# Substitutions in a nanobody against a PemK-like protein

The target was a PemK-like protein from Acidithiobacillus.

Target sequence: MNIERMDPGDVVYGPFPAKVIKDATKMNHYCLVLSVDRDSGLFLAAIGTSNHIDSSPLPTELLVSRQEDIRKAKLKKPTRFDVSEMAWLSADVFVECGNIRFSQKLIYGFFKSCKAAGLLKEEEYD

Starting nanobody, numbered sequentially along the chain: QVQLQESGGGLVQAGGSLRLSCVASGRLSSDYIWVWFRQAPGKERKFVAAILGTMPFSAESVKGRFTISRDNAKNTVHLQMNSLKPEDTAVYYCHSDNLDSDEDYWGKGTQVTVSS

Predicted complex (target, then binder):
């Protein structure tokens, strides 16, 4: 997809390096866009998984599990986005799906997850 | 106590622009989210845009038209509103929230009216 059309809170689908999921056999994942660098054509992605969906999310995780939210985000099933597992990836190998910007609850959860993952570390200690 | 004060509202023709400001009376730490909400008469308050640190978010209905920005040195958040439509008519509220505690602040609101 074109990096110029990509924004934080987008849900996209494409290849994610399997660096933390020890036995990951699947190349493609739903990913949550955390940040966009238009000059480099890269975006910061958090990996999505549908595994262990019944478990409470960790502070660094955003859970999309309500049926209306799944539908609006254009996900196929309940998905857990792990903001602590992120990578800068090329937008050109990803497909646009949906976004989470329709829900104040999901937006606040997005920010809480980013804060818990340390993405805002320098700005947290004025 | 921190107080939030909005400014920059007013009457504008459709297609026009306005710039809202929200000033905090004291410094809020960088882990506070700043949010713009709006409320049309008889409607529920709706999310417009938010910023945490340098990470902005906008509602889909205003994406590409409204831009939120933050000036930490002045304890101020701005909402630049371009290509205004009559459906943008509302009272716009500034809100700031510490996501880890019960500490949050609301402004009194500023009226934006977009005539056709």

All structures and binding outcomes here were computed predictions, not experimental measurements.

## M55L

The nanobody's M55, in CDR2, rested against the target's F110, C114 and L120. With leucine there, the variant ranked about level with the starting design, which remained the reference. L55 kept C114 and L120 and traded F110 for F111, so one hydrophobic side chain apparently stood in for the other.

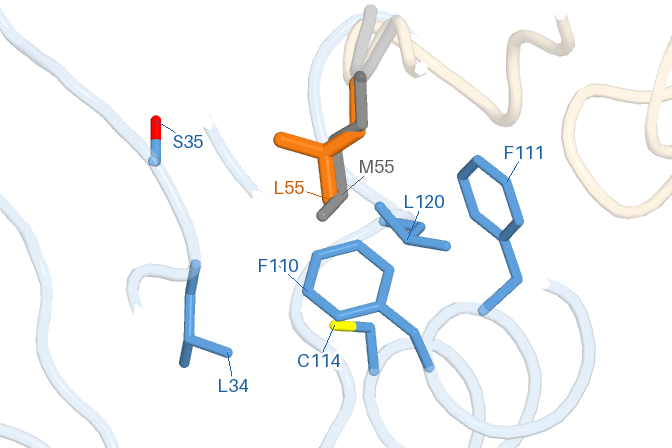
M55L near L34, S35, F110, F111, C114 and L120, with the old side chain gray, the new one orange and these target residues blue. Throughout, dashed lines are the polar contacts of just the one model drawn; the text counts only contacts that most of the models share.

## F57Y

F57, also in CDR2, was surrounded by the target's P8, G9, I100, R101, I107, F110 and F111. Tyrosine, which adds only a hydroxyl, ranked worse and was dropped. The variant could not be placed reliably on the target, so its contacts offered no explanation. A snug, largely hydrophobic pocket may have had little room for a polar group.

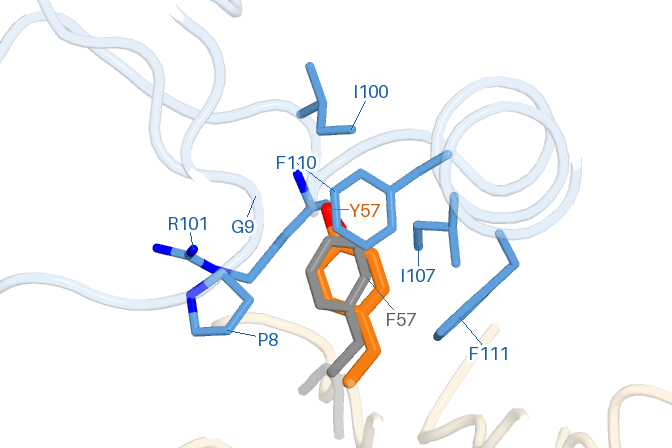
F57Y with the target's P8, G9, I100, R101, I107, F110 and F111.

## G53R

G53 in CDR2 had no consistent contact with the target. Arginine in its place was predicted to boost binding, and this variant became the reference.

R53 reached the target's L120 and E123. Elsewhere, the nanobody's I33 gained contact with the target's Y108, while D31 stopped leaning on the target's K115. The added surface probably outweighed the cost of bringing a positive charge near K115.

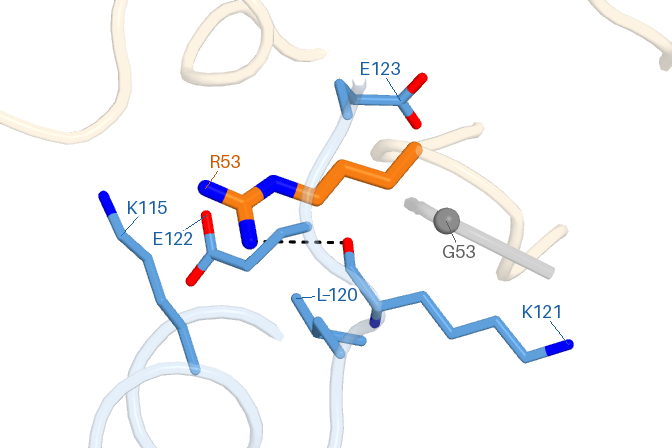
G53R with the target's K115 and L120 through E123.

## M55L alongside R53

In the new reference, M55 touched the target's F110, F111, C114 and L120. Leucine again made no appreciable difference, and methionine stayed. L55 lost C114 but held the others, suggesting that the cysteine contact mattered little.

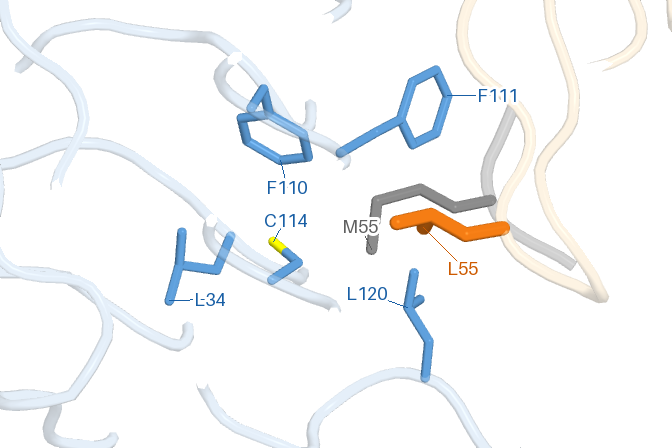
M55L with the target's L34, F110, F111, C114 and L120.

## L99I

L99 in CDR3 lay against the target's K112. Its isomer isoleucine scored above the reference and was carried forward.

I99 touched the target's F111 and K115 as well as K112, and the nanobody's R53 gained a salt bridge to the target's E122. Branching closer to the backbone may have fitted the side chain better between the aromatic ring and the lysines' hydrocarbon stems.

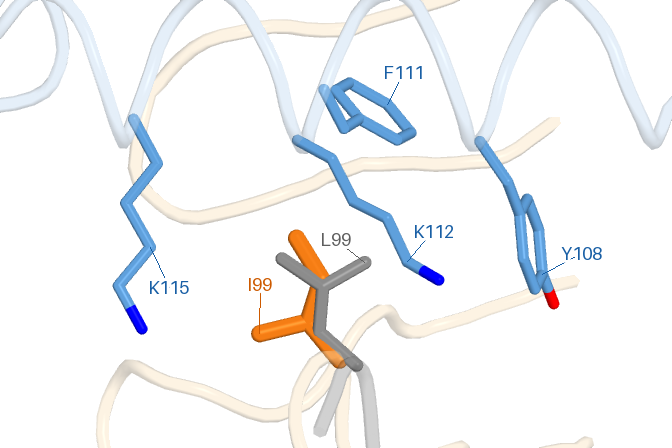
L99I with the target's Y108, F111, K112 and K115.

## L52F

L52 in CDR2 met the target's F111 and L120. The phenylalanine variant was expected to be a stronger binder and took over as the reference.

F52 kept both partners and added K115. The nanobody's M55 exchanged the target's C114 for P8, and R53 lost its salt bridge to the target's E122. The broader ring likely covered this hydrophobic patch more fully.

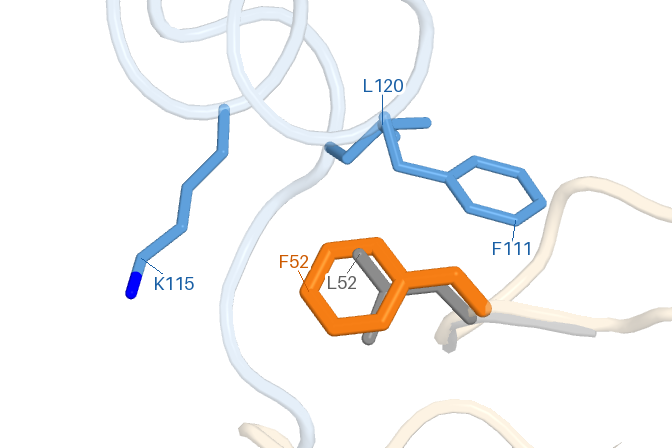
L52F with the target's F111, K115 and L120.

## I33A+F57L+S58Y+D97E

This variant changed all three CDRs. I33 in CDR1 had touched the target's Y108 and F111. In CDR2, F57 had sat among the target's P8, G9, R101, I107, F110 and F111, while S58 only grazed R101. D97 in CDR3 had rested on the target's Y108 and hydrogen-bonded to it. The combination ranked better, and all four substitutions entered the reference.

A33 kept both partners despite its smaller size, and L57 gave up G9 and I107. Y58 made a backbone hydrogen bond to R101, while E97 stayed against Y108 without its hydrogen bond.

The framework's contacts shifted too. F47 gained the target's R101, E60 lost its salbridge-forming pairing with that arginine, and K63 was no longer near its positive charge. New like-charge pairs appeared, with E60 near the target's D7 and K63 near its R38. A better fit around R101 may have helped, but no single substitution could be credited.

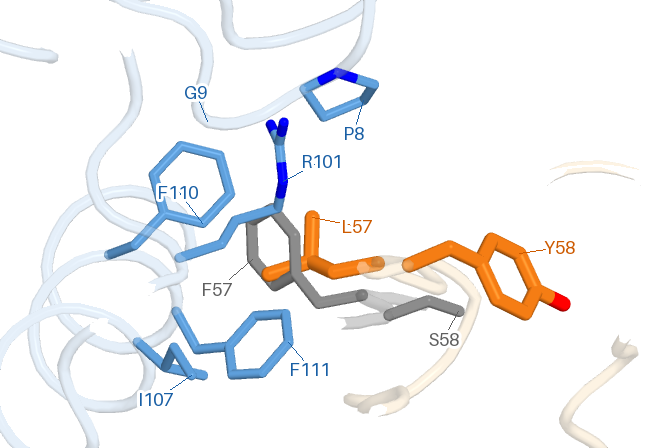
F57L+S58Y with the target's P8, G9, R101, I107, F110 and F111.

## S30L

S30 in CDR1 touched the target's E122 and hydrogen-bonded to it. Leucine scored about the same and was not kept. L30 still met E122 but could not form the bond, while the nanobody's R53 and L57 lost the target's K121 and R101, respectively. The hydrogen bond seemed to contribute little, as is common where water can compete.

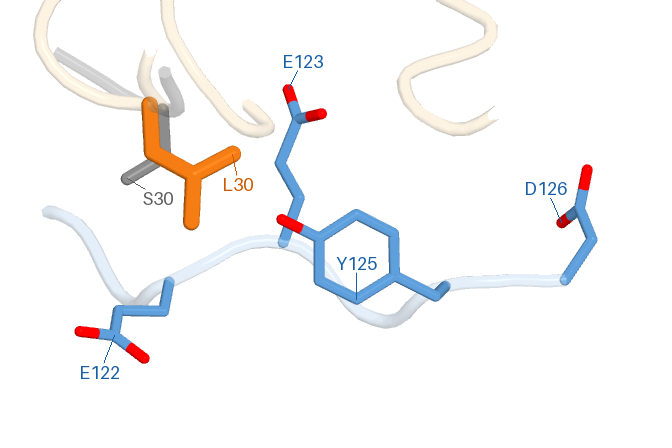
S30L with the target's E122, E123, Y125 and D126.

## I51V

I51 in CDR2 only brushed the target's F111. Shortening it to valine left the ranking essentially unchanged, and the reference stood. V51 made the same marginal contact, so the missing methyl group probably had little role at the interface.

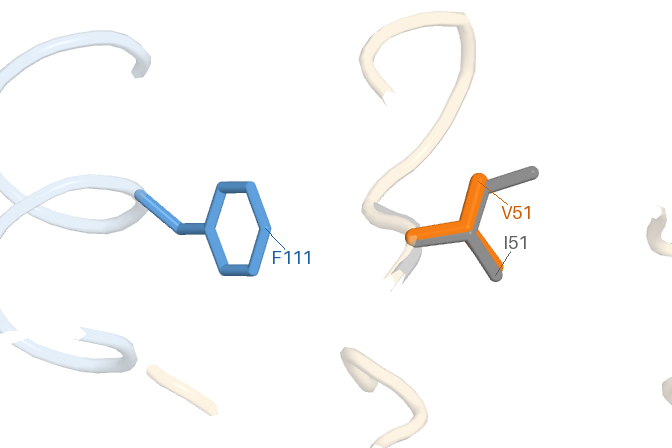
I51V with the target's F111.

## R53W

The nanobody's R53 lay along the target's K115, L120, K121 and E122 and hydrogen-bonded to the backbone of L120. Tryptophan ranked on a par with it, so arginine remained.

W53 covered the same residues without the hydrogen bond or the like charge beside K115, and the nanobody's L57 lost the target's R101. Either the gains and losses cancelled, or this position depended more on bulk than on charge.

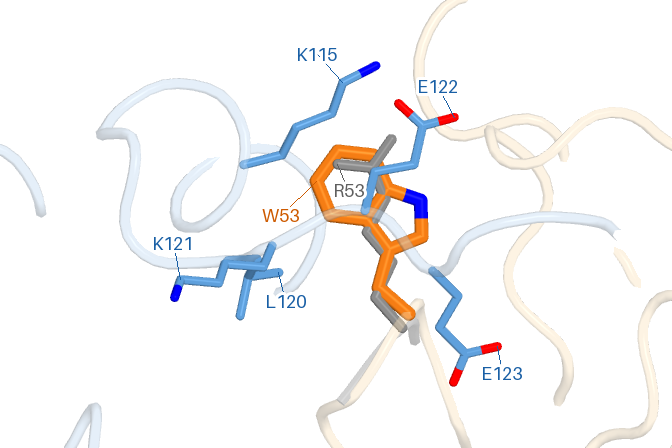
R53W with the target's K115 and L120 through E123.

## A50R

A50 in CDR2 sat against the target's F111. Arginine was predicted to diminish binding greatly and was discarded. No dependable binding arrangement emerged, leaving no contacts to inspect. Most likely, a long, charged side chain could not fit where a methyl group had met an aromatic ring.

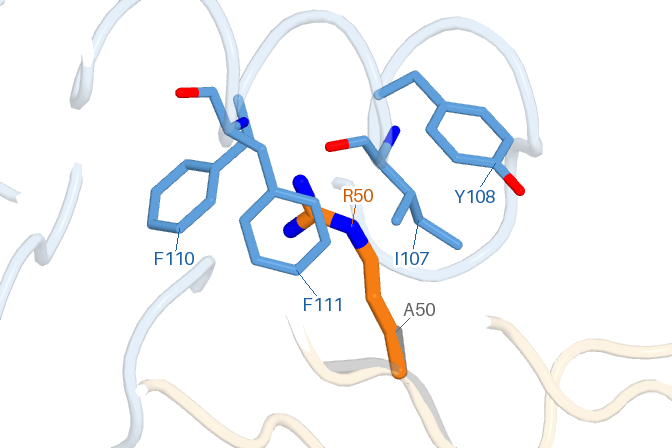
A50R, laid onto the reference's pose, with the target's I107, Y108, F110 and F111.

## S30H

Histidine was next to replace the nanobody's S30, the hydrogen-bond partner of the target's E122. The variant scored about even with the reference and was set aside. Like leucine, H30 touched E122 without the bond, further evidence of a tolerant position.

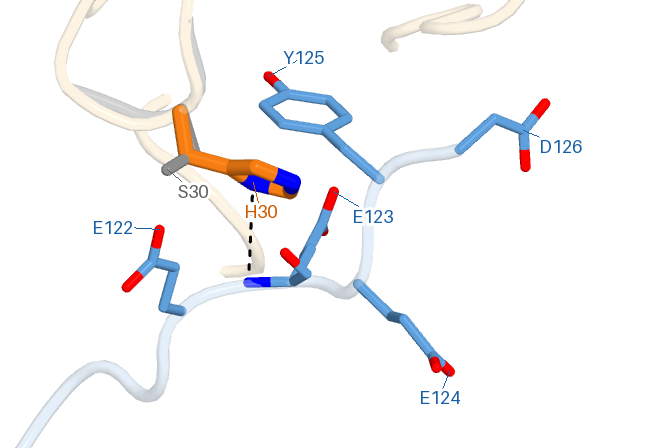
S30H with the target's E122 through D126.

## L57V

The nanobody's L57 contacted the target's P8, R101, F110 and F111. With valine there, the variant scored far below the reference, and leucine stayed.

V57 retained R101 and F111 but lost P8 and F110. Valine is shorter and branches nearer the backbone, so it probably left the pocket underfilled. Hydrophobic character alone was evidently not enough.

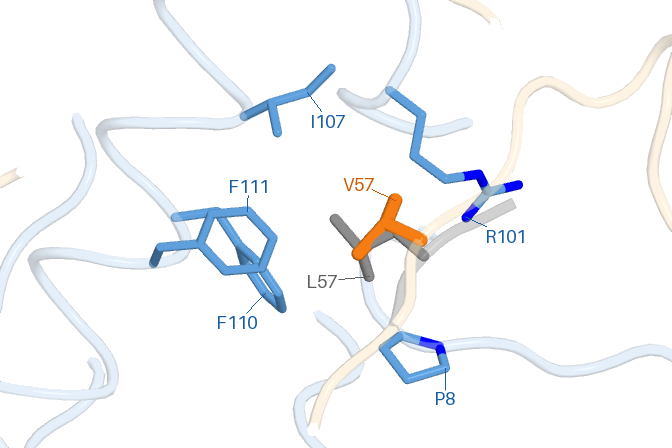
L57V with the target's P8, R101, I107, F110 and F111.

## F52M

The nanobody's F52 covered the target's F111, K115 and L120. Methionine was predicted to bind about equally well and was not adopted.

M52 held F111 and L120 but not K115. Nearby, R53 regained its salt bridge to the target's E122, and M55 its contact with the target's C114. The nanobody's S30, L57 and I99 lost close contact with the target's E122, R101 and F111, respectively. An aromatic ring seemed unnecessary, perhaps because a long, flexible hydrophobic side chain could serve similarly.

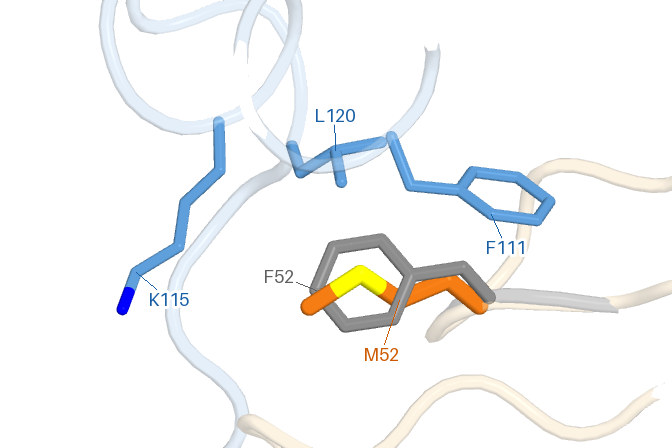
F52M with the target's F111, K115 and L120.

## S29N+T54D+M55L+I99V

S29 in CDR1 had no lasting target contact, and T54 in CDR2 only skimmed the target's L120 and E123. M55 touched the target's F110, F111 and L120, and I99 its F111, K112 and K115. Together, the four substitutions ranked about the same as the reference, and none was kept.

N29 remained unengaged, D54 just grazed L120, L55 added P8, and V99 retained only K112. The nanobody's R27 gained the target's Y125, while S30 eased away from the target's E122. The substitutions may each have been neutral, or may have offset one another.

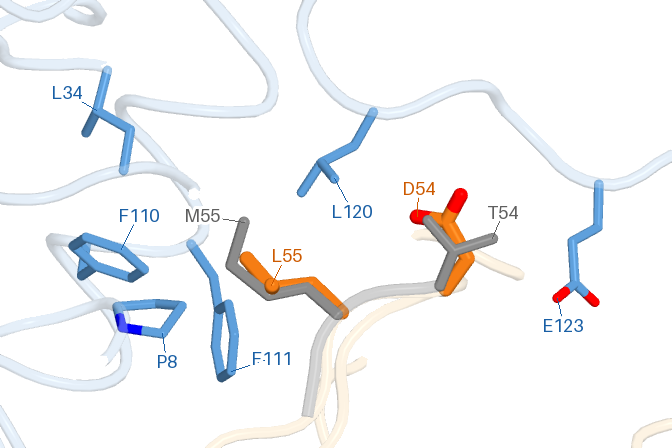
T54D+M55L with the target's P8, L34, F110, F111, L120 and E123.

## Y58D

Y58 in CDR2 hydrogen-bonded through its backbone to the target's R101. The aspartate variant was expected to be a weaker binder, so tyrosine was retained.

D58 made the same bond, and the contacts did not explain the decline. One possibility is that aspartate supported the local backbone shape less well.

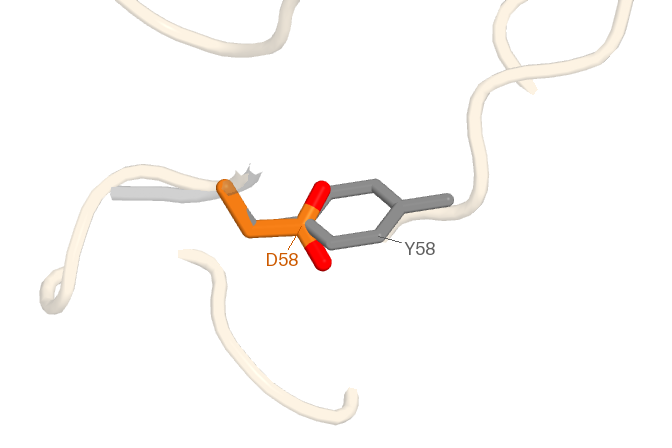
Y58D, with no target residue close enough to be drawn.

## The final design

The best design carried I33A+L52F+G53R+F57L+S58Y+D97E+L99I. It ranked far better than the starting nanobody, and its interface was predicted with confidence.

Final sequence: QVQLQESGGGLVQAGGSLRLSCVASGRLSSDYAWVWFRQAPGKERKFVAAIFRTMPLYAESVKGRFTISRDNAKNTVHLQMNSLKPEDTAVYYCHSENIDSDEDYWGKGTQVTVSS

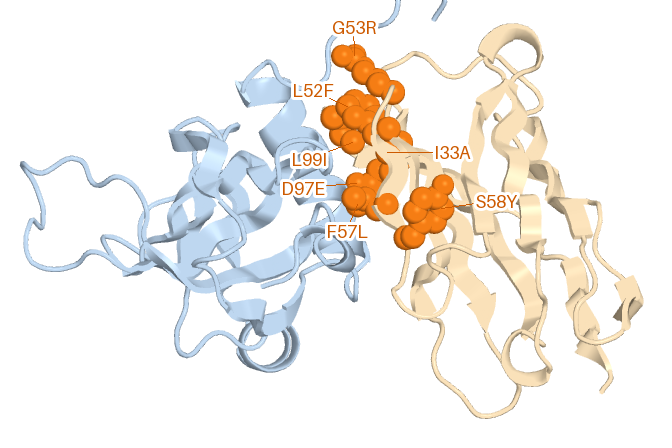
The final complex, with the target pale blue, the nanobody pale orange and the side chains that differ from the start as orange spheres.

## What this target wants from a binder

The predictions favored hydrophobic coverage of the target's F110, F111 and L120, supplied mainly by CDR2. That meant a small alanine at nanobody position 50, phenylalanine or methionine at 52, and methionine or leucine at 55. Position 57 appeared to need a nonpolar side chain long enough to reach the target's P8 and F110, as leucine and phenylalanine did.

Around this core, the predictions favored a large residue at 53, either arginine or tryptophan, along with isoleucine over leucine at 99 and tyrosine over aspartate at 58. In the final model, the nanobody's A33, V35, H95 and E97 surrounded the target's Y108, while D31 and D100 formed salt bridges to the target's K115. Positions 30 and 51 tolerated the substitutions tried without benefiting.

The changes to avoid most were a long, charged side chain at 50 and an undersized one at 57. Tyrosine at 57 and aspartate at 58 were also predicted to diminish binding.